Biochemist: The target is a putative gamma-glutamylcyclotransferase from seed plants: MTSANPVTVSLNNNNNVFVYGSLLADDVVRVLLHRVPQNSPATLHGYHRFSIKGRVYPAILPIESKKVTGRVLLGITAPELDILDKFEDYEYEKKLVNVSLLDTSENLQAYTYVWVNSEDPDLYGEWDFEAWKESKMKDFLNMTMGFVEEQEQPESKPRVATYESYYNQNDGNNLSS

The starting design is a 68-residue minibinder: QLSSEEERDQFLADMREVRKIAEESKSVEEAREKLEKFKNEVPEDRHETIEIFVEYYIEKLKERLAAQ

Where do they meet?

Structural biologist: Binder helices 1 and 3 lie against two stretches of the target, one including D27, R30, V31, H34 and R35, the other M145, V148, E149 and E152. None of these binders has been made or assayed; structures and outcomes alike are computed.

Biochemist: Binder S4 grazes target R35, R8 rests on target H34, and Y57 packs against and hydrogen-bonds to target E149. Would S4E, R8Y and Y57K together make the binder better?

Structural biologist: Probably not; it looks far worse. No reliable bound arrangement emerges, and this candidate alone cannot separate the changes. The parent sequence, meaning the best design so far, stays as it is.

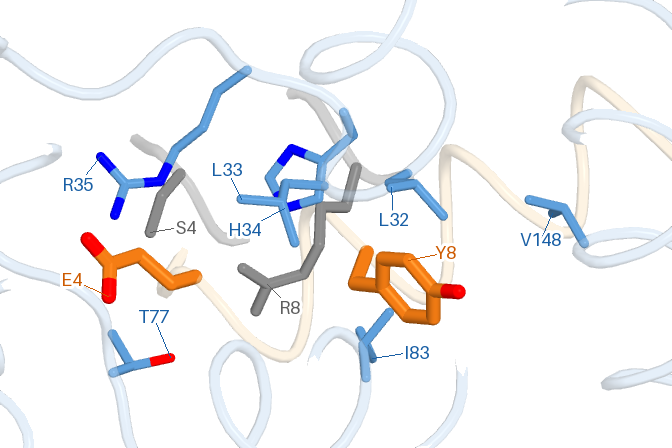
R8Y and S4E near target H34, R35 and T77, with old side chains gray, new ones orange and target residues blue. The close-ups each come from a single predicted structure, whose polar contacts are dashed; the text follows the consensus of the predictions, so the two can differ.

Biochemist: Is Y57V, replacing the tyrosine that bonds to target E149, expected to enhance or reduce affinity?

Structural biologist: It is expected to reduce it. The binder's placement becomes uncertain, perhaps because valine has neither the reach nor the hydroxyl to engage that carboxylate.

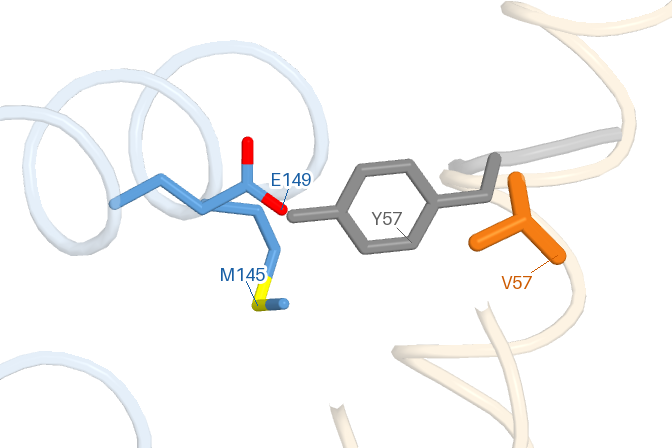
Y57V beside target M145 and E149.

Biochemist: Binder R16 forms a salt bridge with target E152. Should R16K be considered a downgrade from the parent sequence?

Structural biologist: No, the prediction is essentially a lateral move. Lysine finds no lasting partner on the target, which suggests this bridge is dispensable. The parent sequence keeps R16.

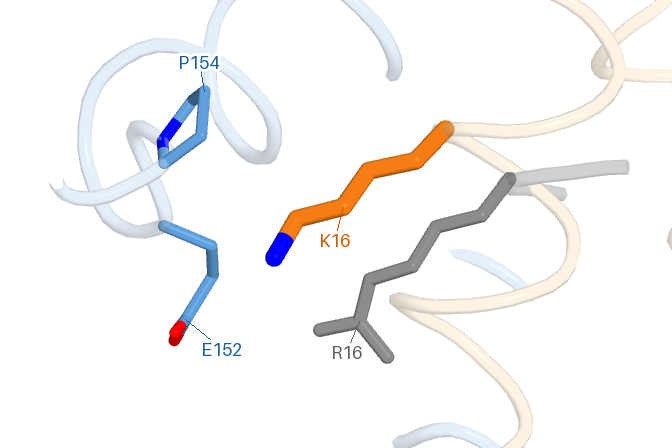
R16K near target E152 and P154.

Biochemist: What happens to binding with Y57K alone, again replacing the ring against target E149?

Structural biologist: It likely goes down, and no dependable pose emerges. Lysine could in principle pair with glutamate, but a flexible positive charge apparently cannot replace tyrosine's combined packing and hydrogen bond.

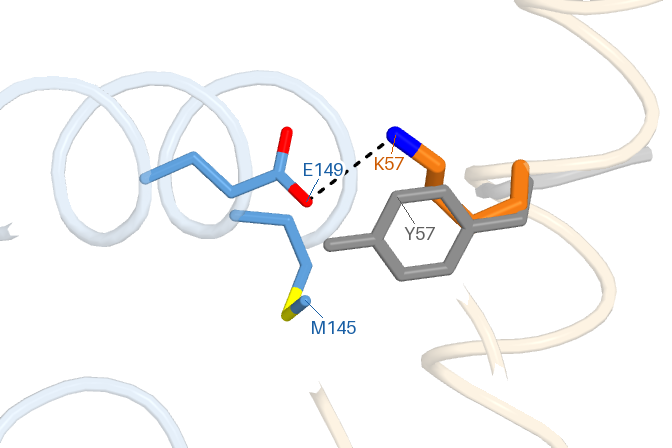
Y57K beside target M145 and E149.

Biochemist: Binder T49 brushes target R30, and F53 sits on target M145. Binder Y56 covers target N142, M145, G146 and E149, hydrogen-bonding to the last. Do T49Y, F53I and Y56M leave the target bound more firmly?

Structural biologist: No, far less firmly, according to the prediction, with no trustworthy pose. Removing both aromatic rings from target M145 is a plausible cause, though no single change can be blamed.

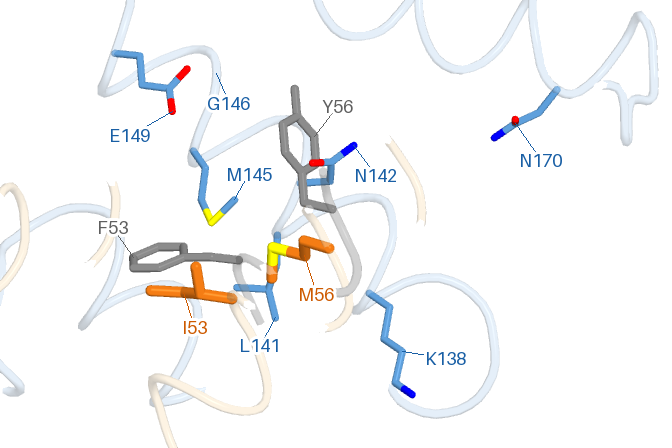
Y56M and F53I near target L141, N142, M145 and E149.

Biochemist: Would Y56H, putting a smaller ring where tyrosine spans target N142 to E149, make the binder better?

Structural biologist: Probably not; it looks unchanged, so Y56 stays. Histidine still lies against target M145 and hydrogen-bonds to target E149, which may be the essentials here. Meanwhile, binder K60 replaces binder R19 as that glutamate's salt-bridge partner.

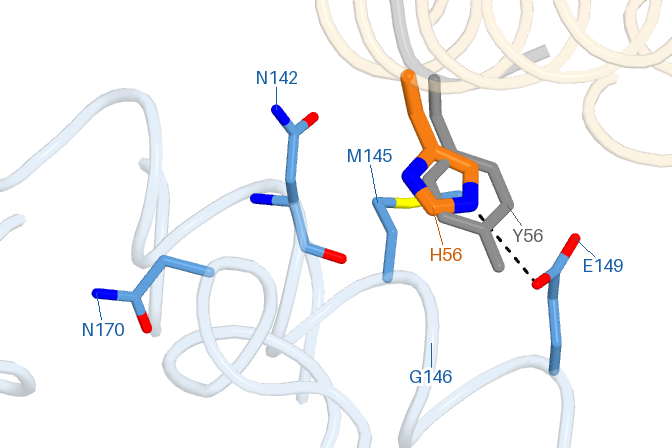
Y56H among target N142, M145, G146 and E149.

Biochemist: Binder T49 hardly reaches target R30. Is T49W expected to enhance or reduce affinity?

Structural biologist: It is expected to do neither. Tryptophan does settle against that arginine, but the added contact seems to bring little net benefit, and it is not kept.

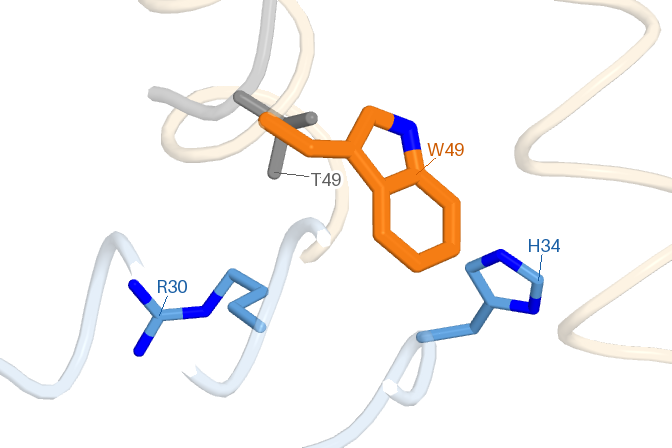
T49W near target R30 and H34.

Biochemist: Binder E7 leans on target R35, while Y56 and Y57 both hydrogen-bond to target E149. Is a candidate with E7N, Y56S and Y57H a downgrade?

Structural biologist: Yes, a predicted downgrade, too uncertainly placed to read contacts from. Disturbing both tyrosines could explain it, although the three effects cannot be separated.

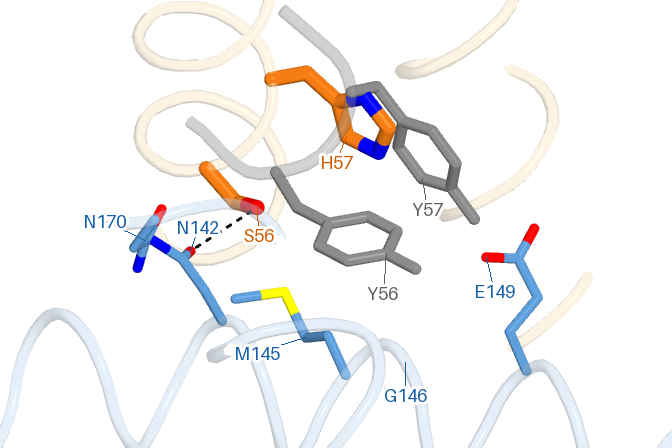
Y56S and Y57H near target N142, M145 and E149.

Biochemist: Binder L12 packs against target E152. What happens to binding with L12S?

Structural biologist: It likely stays put. Serine hydrogen-bonds to the same glutamate, perhaps compensating for the lost packing. The parent sequence is still the starting design.

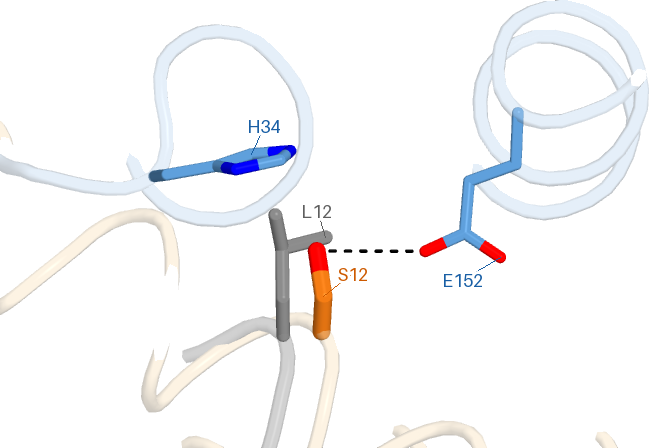
L12S near target H34 and E152.

Biochemist: I'm curious whether E7A, trimming the glutamate that rests on target R35, leaves the target bound more firmly.

Structural biologist: Yes, far more firmly in the prediction, and this becomes the parent sequence. Alanine only skims target H34 and R35, but binder S4 gains a hydrogen bond to target E80, and binder R19 a salt bridge to target E152. The old glutamate forms no salt bridge with target R35, so it may pay for shedding water with little return. Removing it may let helix 1 seat better.

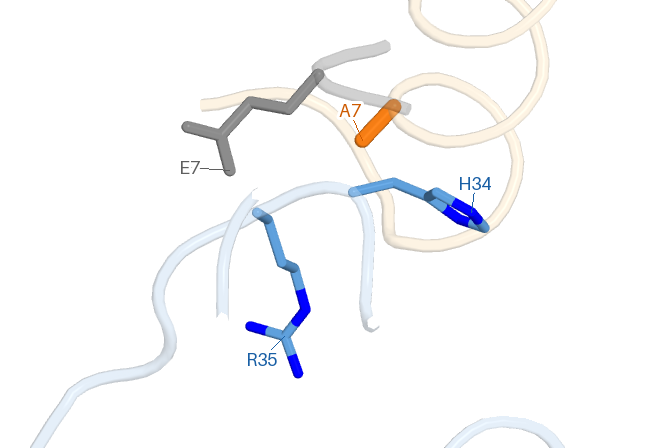
E7A beside target H34 and R35.

Biochemist: Would A7L, extending that light touch on target H34 and R35, make the binder better?

Structural biologist: Probably not; it looks unchanged, and A7 stays. Leucine packs against target R35 without benefit, suggesting that losing the glutamate matters more than being small.

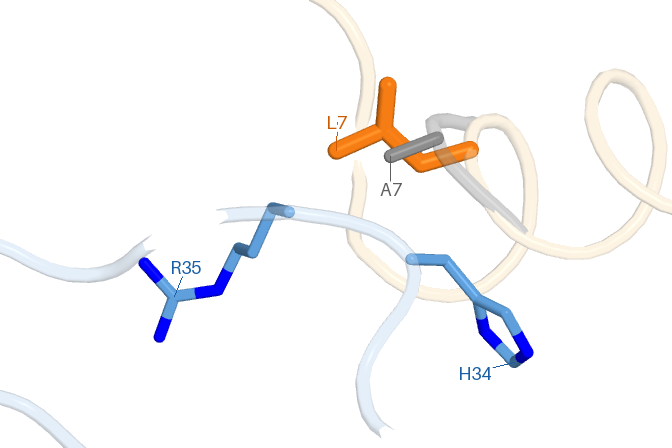
A7L beside target H34 and R35.

Biochemist: Binder F11 nestles among target V31, H34 and V148. Is F11Y expected to enhance or reduce affinity?

Structural biologist: It is expected to reduce it sharply, leaving no convincing bound pose. Tyrosine adds only a hydroxyl, so I infer that this largely nonpolar spot lacks either room or a hydrogen-bond partner for it.

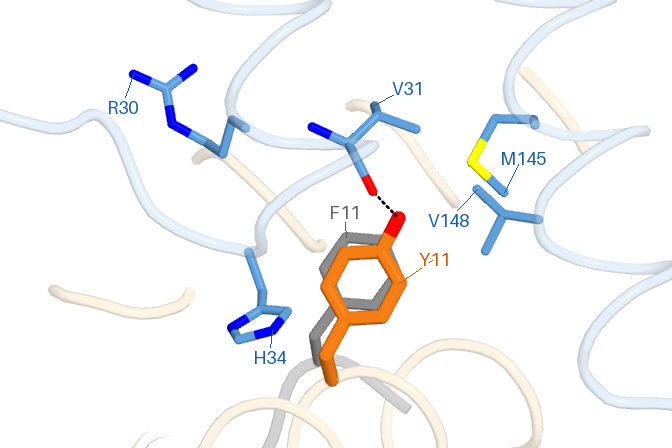
F11Y among target V31, H34, M145 and V148.

Biochemist: Binder E48 forms a salt bridge with target R30 but sits close to target D27, another negative charge. Should E48R be considered a downgrade?

Structural biologist: No, a large predicted upgrade, and it joins E7A in the parent sequence. Arginine bridges to target D27 and packs along target R30 despite their like charges, while binder R19 loses its bridge to target E152. Each version has one attraction and one repulsion, so satisfying the aspartate, with some added packing, appears to be the better trade.

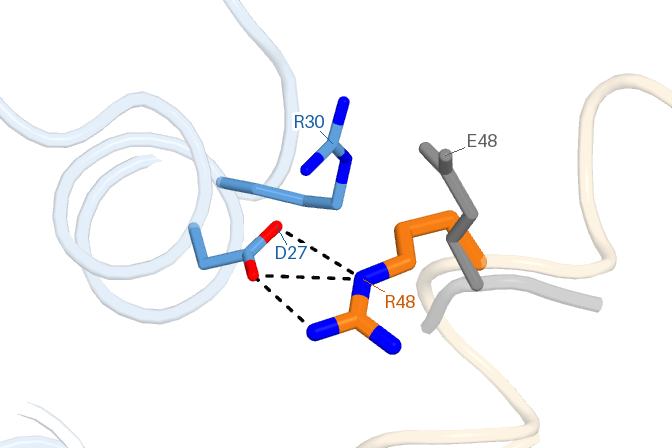
E48R beside target D27 and R30.

Biochemist: Binder Y56 now lies over target N142, M145 and E149, still hydrogen-bonded to the glutamate. What happens to binding with Y56K?

Structural biologist: It likely goes down a long way. Lysine touches target M145 and E149 but makes no hydrogen bond. Binder M15 and I52 lose their packing against that methionine, and binder R19 switches from target E149 to E152. The ring and its hydrogen bond may hold this whole patch in register.

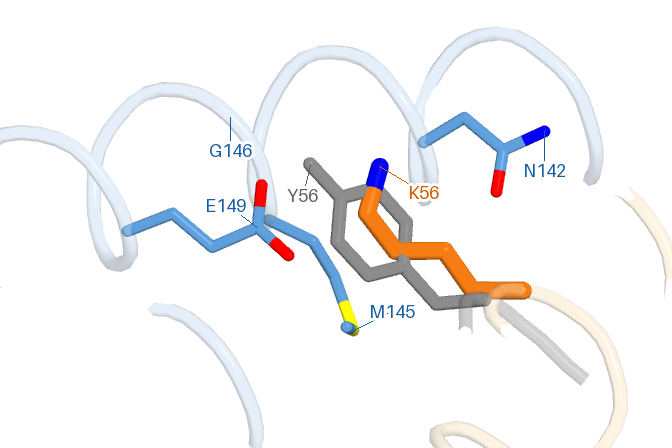
Y56K among target N142, M145, G146 and E149.

Biochemist: Binder S4 now rests against target R35 and L12 against target E152, while E55 has no consistent target contact. Do S4P, L12W and E55D leave the target bound more firmly?

Structural biologist: Yes, more firmly as modelled, and all three enter the parent sequence. Proline contacts target R35 and T77, tryptophan spreads across target H34, V148 and E152, and aspartate stays unengaged. Binder R19 regains its bridge to target E152. Broader packing along helix 1 is a reasonable explanation, but no change can be credited individually.

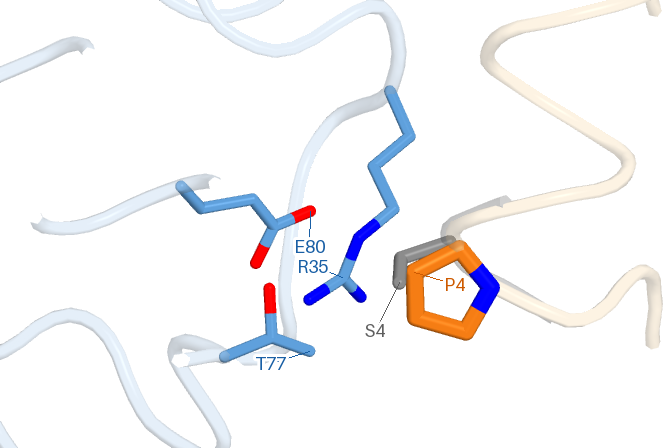
S4P near target R35, T77 and E80.

Biochemist: Would Y56L, putting a purely nonpolar side chain in place of the tyrosine on target N142, M145 and E149, make the binder better?

Structural biologist: Probably not; it looks worse. Leucine retains only target M145, and target E149 also loses its bridge to binder R19 and its packing with binder Y57. Since histidine is tolerated while lysine and leucine are not, this position seems to need a ring that can hydrogen-bond.

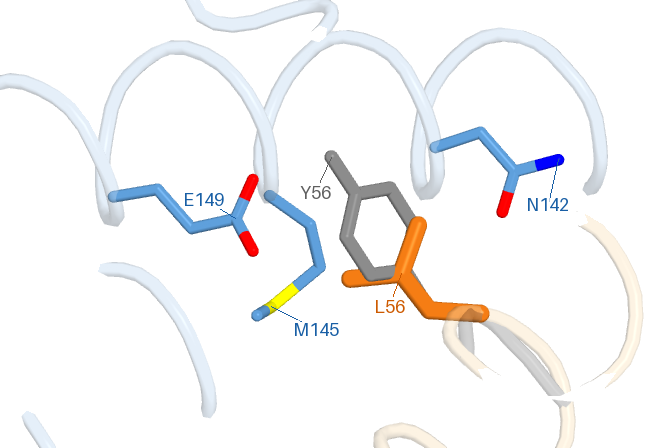
Y56L near target N142, M145 and E149, with the old binder laid onto the new pose.

Biochemist: Is F11L, removing the ring among target V31, H34 and V148, expected to enhance or reduce affinity?

Structural biologist: It is expected to reduce it greatly. Leucine keeps target H34 but loses both valines, and binder P4 comes away from target T77. With tyrosine also faring badly, the site appears to need phenylalanine's shape as well as its nonpolar character.

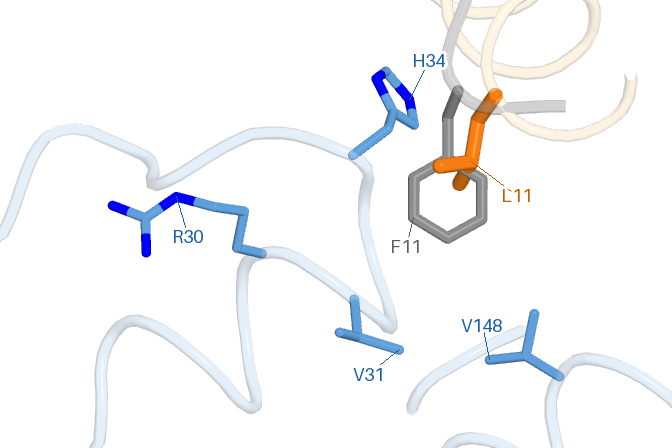
F11L among target R30, V31, H34 and V148.

Biochemist: Which design comes out best overall?

Structural biologist: The one carrying S4P, E7A, L12W, E48R and E55D, predicted to be far better than the start, with a confidently modelled interface: QLSPEEARDQFWADMREVRKIAEESKSVEEAREKLEKFKNEVPEDRHRTIEIFVDYYIEKLKERLAAQ

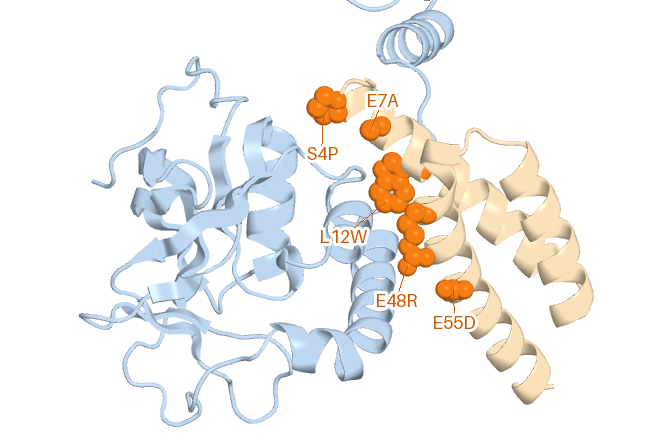
The whole final complex, with the target pale blue, the binder pale orange and side chains that differ from the start as orange spheres.

Biochemist: So what does this target want from a binder?

Structural biologist: The predictions favor aromatic anchors on both helices. Binder position 11 wants phenylalanine against target V31, H34 and V148. Position 56 wants tyrosine or histidine, covering target M145 and hydrogen-bonding to target E149, and position 57 wants tyrosine on that same glutamate. Binder I52 and F53 add nonpolar packing around target M145, though neither is varied alone.

Around that core, the predictions favor arginine at binder position 48, facing target D27, and alanine or leucine at 7. Binder P4 and W12 broaden the contact, but are supported only as a group with D55. Binder positions 16 and 49 look tolerant of the single changes tried. What to avoid, on these predictions, is glutamate at 7 or 48, tyrosine or leucine at 11, and lysine or an aliphatic side chain at 56 or 57, however inviting the nearby target glutamate makes a positive charge look.